# Nanobody replacements against a HigA family antidote protein

The target was an addiction module antidote protein of the HigA family from Chloroflexota, possibly a single domain of it.

Target sequence: MATEVFESGPVDAPVHPGEILGEELEARGLSPRELALQMGRPARAIVEIVRCRRAISPTTALDLERVLGVPARLWMNLQAFYSLDMARLRRENTA

Starting nanobody, numbered sequentially along the chain: DVQLQASGGGSVQAGGSLRLSCVASQNISPNSLVGWYRQVPGSQRERVALIVRPVTEYAGSVEGRFTISRDNAKNSIYLQMNNLKPEDSAVYYCRARYRDSYWGQGTQVTVSS

Structure prediction before any mutation:
Amino acid sequence: MATEVFESGPVDAPVHPGEILGEELEARGLSPRELALQMGRPARAIVEIVRCRRAISPTTALDLERVLGVPARLWMNLQAFYSLDMARLRRENTA
Amino acid sequence: DVQLQASGGGSVQAGGSLRLSCVASQNISPNSLVGWYRQVPGSQRERVALIVRPVTEYAGSVEGRFTISRDNAKNSIYLQMNNLKPEDSAVYYCRARYRDSYWGQGTQVTVSS
């Protein structure tokens, strides 16, 4: 591939909050199942978030703050920017 | 393809400071994720500092001592590290995320007591 330098400029690639949550869990040595137990949530819900298949709701963000000490505001901002980026990409593909 | 070049590591005594720099081969979107990570051999890479606009986040162990910043005009990402401790010794990697994550080659930081 001759010139695959992004000369059209950086693309705002969506960052799912699950990517950040997964990194936080790895740093703490905490599994998604252990986190779910501490949150009082089903393990599947946390696994799906970490795998970037499920959105972080406000109630989940508050539980993450309580258990991990990471502000709910961080999770909600990450989710909002992800959702906005995805919506922009969809408009580019359907316009 | 984005290429990242990390620099600024070195040896310093505890209590000292270092400033890491990371230069990207093309402009980094202000809305993109940028960060610094560190790794000690045999361990997983740890997030140290992150910017996802408008949010900045730090690992608890470095909060108050490290400051991440970016200069989009220079395509650069910085990590100011103050009051360094021996446990901060690691290879530090910069990251920029576009469609995929792109990583710098790492720069060694060594803090002696």

Every structure and effect on binding here was a computed estimate, and none was measured.

## 1. D100G

We began in the nanobody's CDR3, where D100 had no lasting contact with the target. Replacing it with glycine was predicted to be neutral, so the starting design remained the incumbent. The pose shifted, but G100 found no partner either.

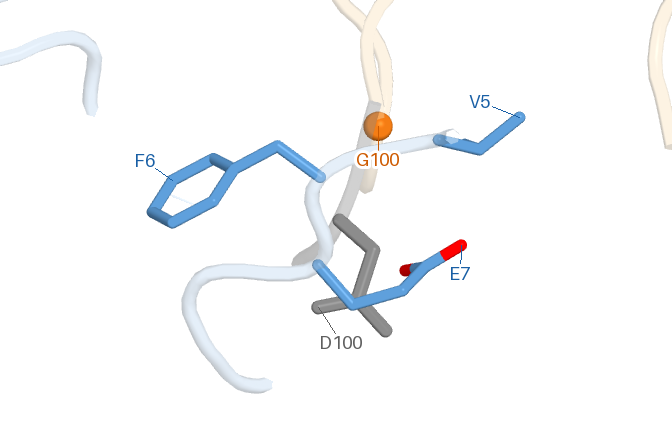
D100G, with the old side chain in gray, the new in orange and target residues V5, F6 and E7 in blue. These views use one predicted model apiece and draw its polar contacts as dashes; only those that persist from model to model count as bonds in the text.

## 2. S101T

Next door, S101 only grazed the target's E19. With threonine, predicted affinity was essentially unchanged, and the incumbent stayed. T101 also just brushed E19, while the binder's R97 settled against that glutamate in a shifted pose. An extra methyl group apparently mattered little here.

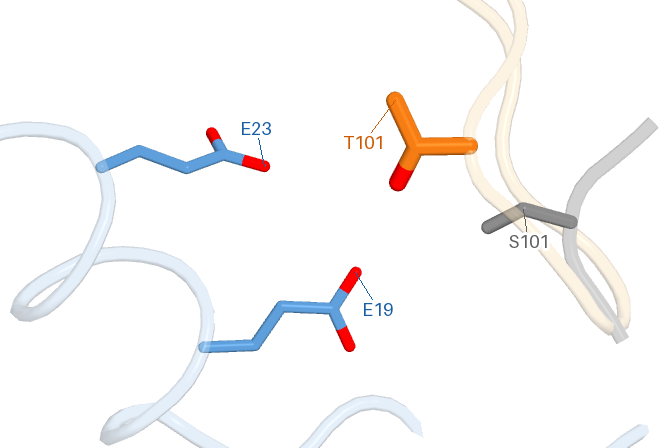
S101T with target residues E19 and E23.

## 3. E57H

In CDR2, E57 rested against the target's L74. Histidine was predicted to be beneficial, and this mutant became the incumbent. The pose moved, but H57 kept the same partner. A largely uncharged ring probably suited the hydrophobic leucine better than a carboxylate did.

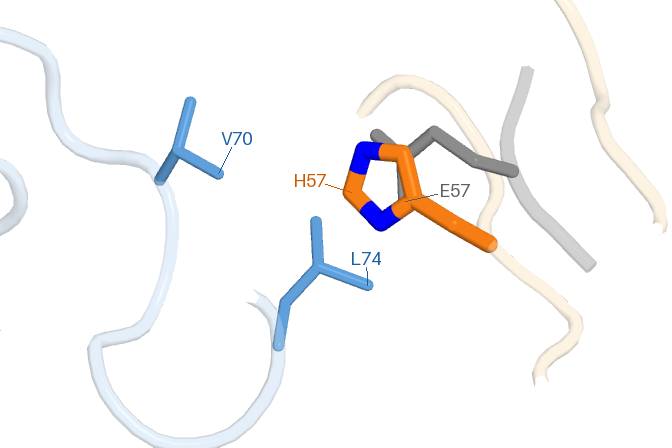
E57H with target residues V70 and L74.

## 4. R95I

R95, in CDR3, formed salt bridges with the target's E19 and E23. With isoleucine, predicted affinity fell sharply, and the incumbent stood. The mutant could not be placed reliably, presumably because a short hydrocarbon offered those glutamates no countercharge.

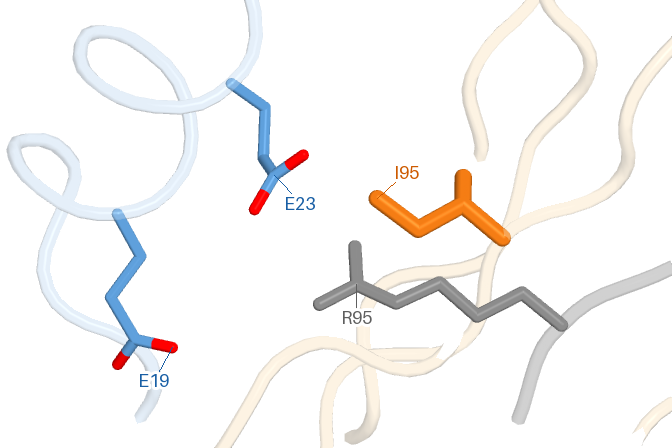
R95I with target residues E19 and E23.

## 5. V52Q

V52, in CDR2, nestled against the target's V15 and L78. Glutamine was strongly disfavored by the calculation and was dropped. No dependable binding mode emerged. A longer, polar side chain was probably a poor match for these greasy neighbors.

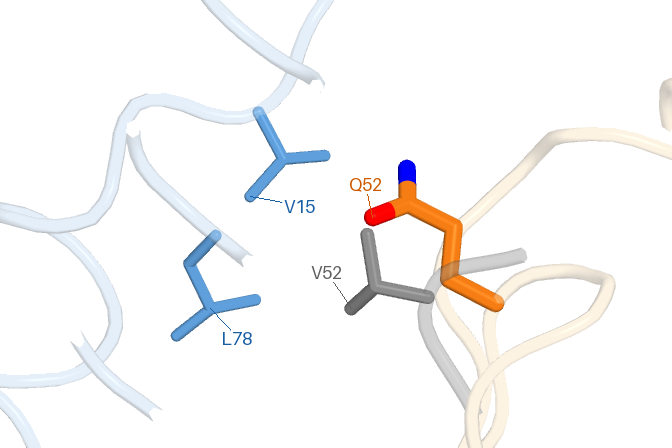
V52Q laid onto the earlier design's pose, with target residues V15 and L78.

## 6. L33R

In CDR1, L33 leaned on the target's V15. Predicted affinity decreased with arginine, so leucine stayed. In a shifted pose, R33 lay against target E19 and I20 and formed salt bridges with E19 and E23, and other new contacts appeared. But the binder's R95 lost its bridges to those same glutamates, and Y37 lost its hydrogen bond to E23. The newcomer seemed to compete for partners that were already taken.

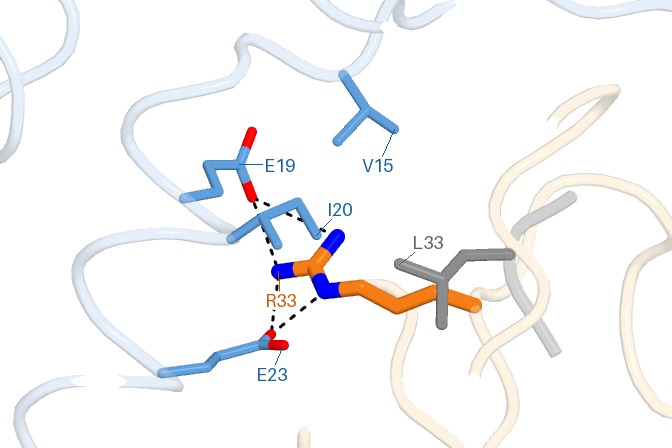
L33R with target residues V15, E19, I20 and E23.

## 7. R95Q

Here R95, the partner of the target's E19 and E23, became glutamine. The replacement was predicted to be highly deleterious and was discarded. The modelled complex was again uncertain, suggesting that polarity could not substitute for arginine's charge and reach.

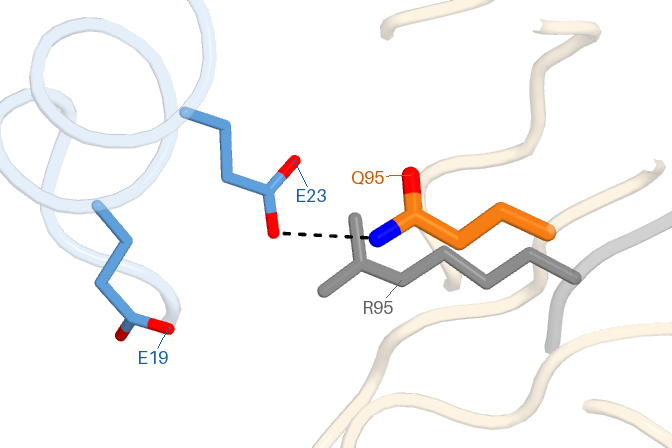
R95Q with target residues E19 and E23.

## 8. V52Q+Y98G

This mutant altered both V52, which touched the target's V15 and L78, and Y98 in CDR3, which skimmed the target's A13. Predicted affinity fell, and the incumbent held. The loss was milder than with V52Q alone, but with no trustworthy pose, the contacts could not explain why.

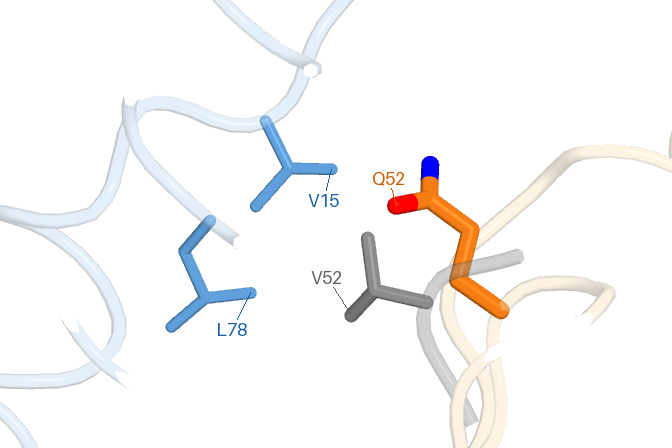
V52Q from this mutant, laid onto the earlier design's pose, with target residues V15 and L78.

## 9. L33I+Y98G

Now Y98, at the edge of the target's A13, was replaced together with L33, which sat against the target's V15. The calculation strongly disfavored the pair, and neither was kept. The binder's placement became unreliable. Different branching at 33 or a more flexible CDR3 could have been responsible, but neither replacement was tested alone.

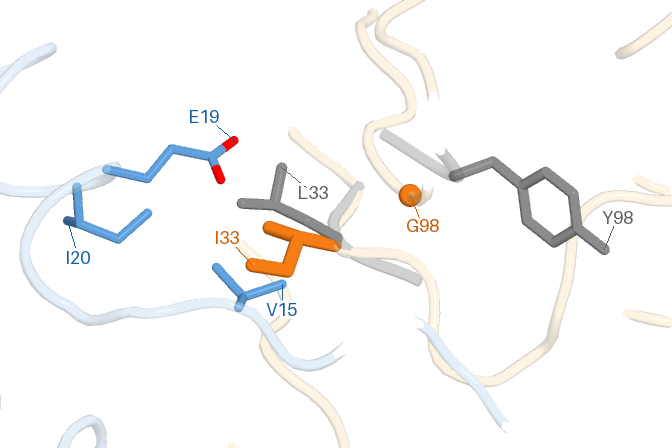
L33I+Y98G laid onto the earlier design's pose, with target residues V15, E19 and I20.

## 10. H57K

We returned to H57, which lay against the target's L74. Lysine brought a steep decrease in predicted affinity and no credible pose, so histidine remained. Both glutamate and lysine had now fared worse than histidine, hinting that this hydrophobic spot preferred a ring to a full charge of either sign.

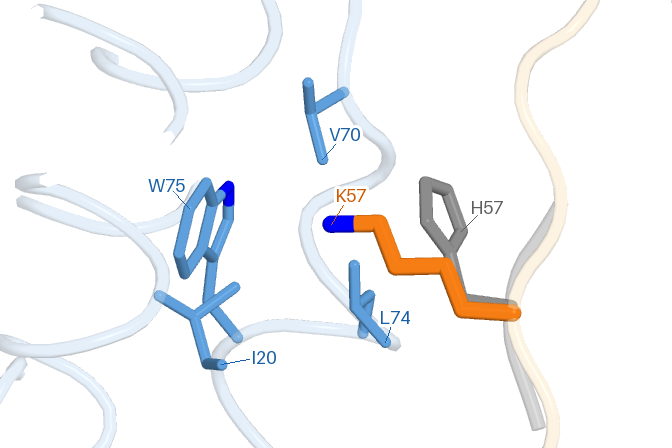
H57K laid onto the earlier design's pose, with target residues I20, V70, L74 and W75.

## 11. R97L

R97, in CDR3, hydrogen-bonded to the backbone of the target's A13, touched V15 and formed a salt bridge with E19. Leucine was predicted to be severely deleterious, and the incumbent stayed. The mutant had no well-defined position on the target. Leucine could offer hydrophobic contact, but the lost polar interactions probably mattered more.

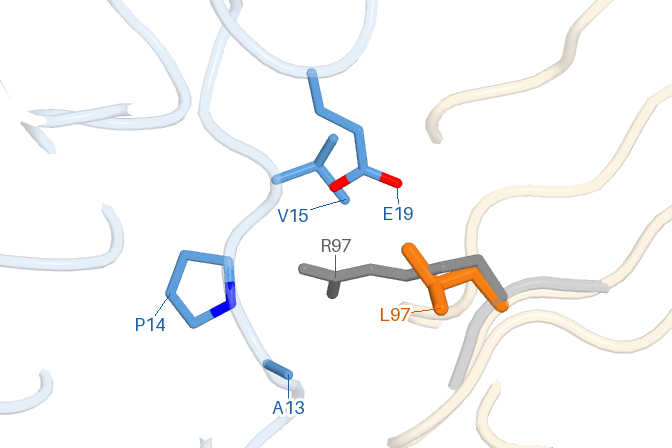
R97L laid onto the earlier design's pose, with target residues A13, P14, V15 and E19.

## 12. R95A

This time R95, which bridged the target's E19 and E23, was trimmed to alanine. Predicted affinity fell a long way, the pose was doubtful, and arginine was retained. Hydrophobic, polar and small substitutes had all fared alike, which pointed to the missing salt bridges as the common cause.

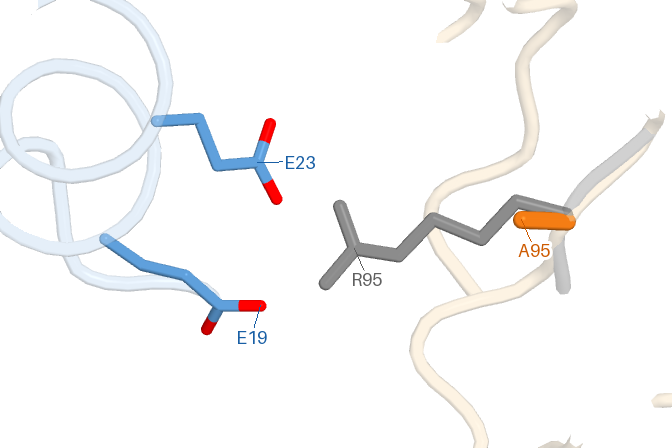
R95A laid onto the earlier design's pose, with target residues E19 and E23.

## 13. P54G

P54, in CDR2, pressed against the target's F81. With glycine, predicted affinity rose substantially, making this the new incumbent. G54 itself had no persistent contact. Instead, the pose shifted, the binder's V52 and R53 took up F81, and its Y37 settled against target E23, while its L50 left target I20. Removing the rigid proline may have let the loop fit better around the phenylalanine.

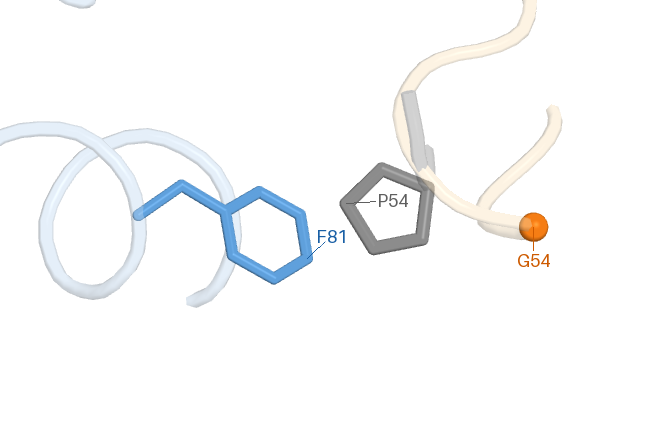
P54G with target residue F81.

## 14. R99Y+D100S

In CDR3, R99 only brushed the target's V11 and A13, and D100 had no stable partner. The calculation favored the double replacement, which became the incumbent. In a shifted pose, Y99 lay along target D12, A13 and P14 and made backbone-to-backbone hydrogen bonds with D12 and A13. S100 merely grazed V11. The tyrosine's fit along this loop was a plausible explanation, although no mutant separated the two replacements.

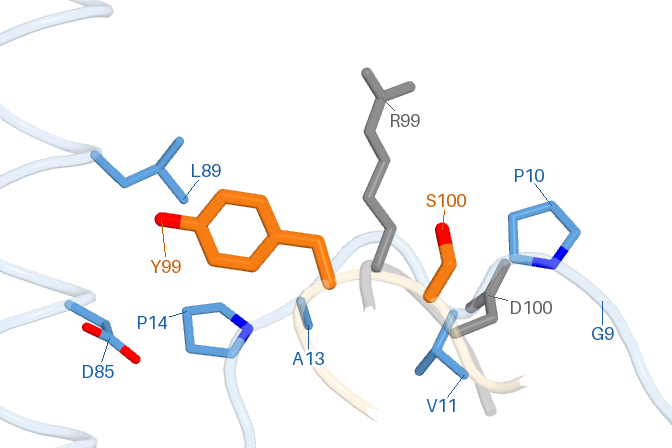
R99Y+D100S, with the old binder laid onto the new pose and target residues G9, P10, V11, A13, P14, D85 and L89.

## 15. S100N

S100, in glancing contact with the target's V11, next became asparagine. Predicted affinity held about level, and serine stayed. N100 reached the target's P10 without evident benefit. As with D100G, the position appeared tolerant.

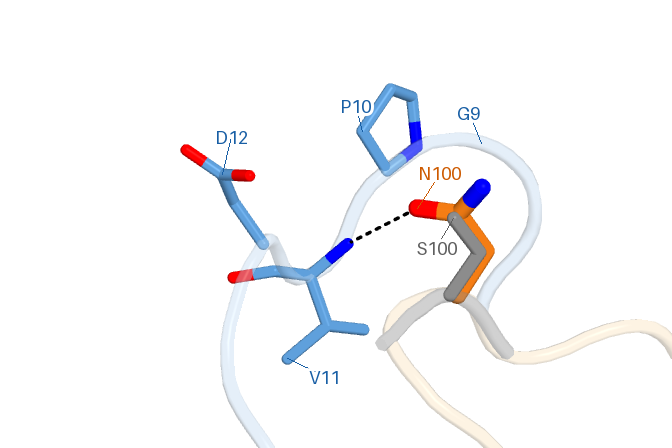
S100N with target residues G9, P10, V11 and D12.

## 16. L50R

L50, in CDR2, made only faint contact with the target's L74. Arginine was predicted to be strongly deleterious and was not kept. R50 met target I20 and formed salt bridges with E23 and E24, but the pose shifted. The binder's V55 gained target L74, while its V52 lost F81 and its Q44 lost E26. As with L33R, reaching for glutamates that already had partners seemed to disturb the wider fit.

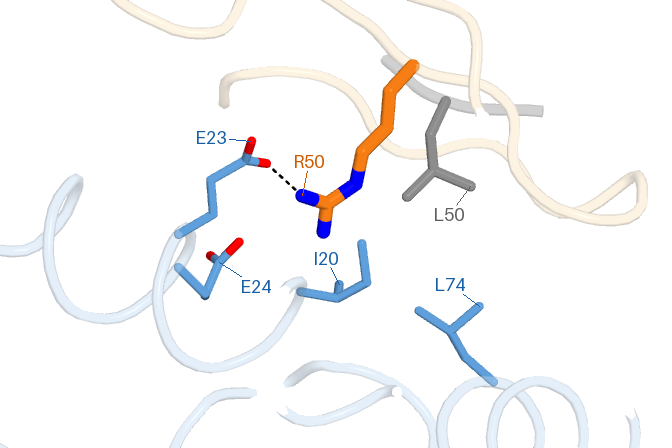
L50R with target residues I20, E23, E24 and L74.

## What this target wanted

The best design carried E57H+P54G+R99Y+D100S. Its predicted affinity was far above that of the start, and its interface was modelled with confidence.

Final nanobody: DVQLQASGGGSVQAGGSLRLSCVASQNISPNSLVGWYRQVPGSQRERVALIVRGVTHYAGSVEGRFTISRDNAKNSIYLQMNNLKPEDSAVYYCRARYYSSYWGQGTQVTVSS

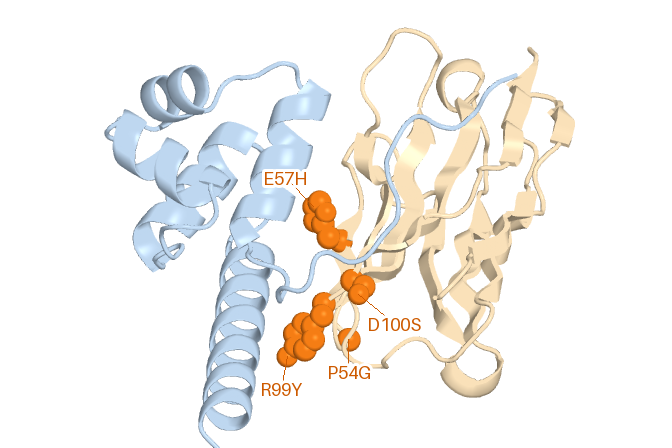
The final complex, with the target in pale blue, the binder in pale orange and side chains that differ from the start as orange spheres.

The predictions favored arginines at binder positions 95 and 97, facing the target's acidic helix. R95 paired with E19 and E23, while R97 engaged E19, V15 and the A13 backbone. Framework residues Y37 and R47, never varied, also served this patch at E23 and E24.

Against the target's hydrophobic surface, the calculation preferred leucine at binder position 33, finally beside I20, valine at 52 beside F81, and histidine at 57 against V70 and L74. It favored glycine over proline at 54, apparently for the loop's fit. Tyrosine at 99, introduced with serine at 100, followed the target's loop from D12 to P14. Positions 100 and 101 tolerated the small residues tried.

The predictions argued against removing either CDR3 arginine at 95 or 97, placing glutamine at 52 or a full charge at 57, and adding arginines at 33 or 50, where new salt bridges came at the expense of existing contacts.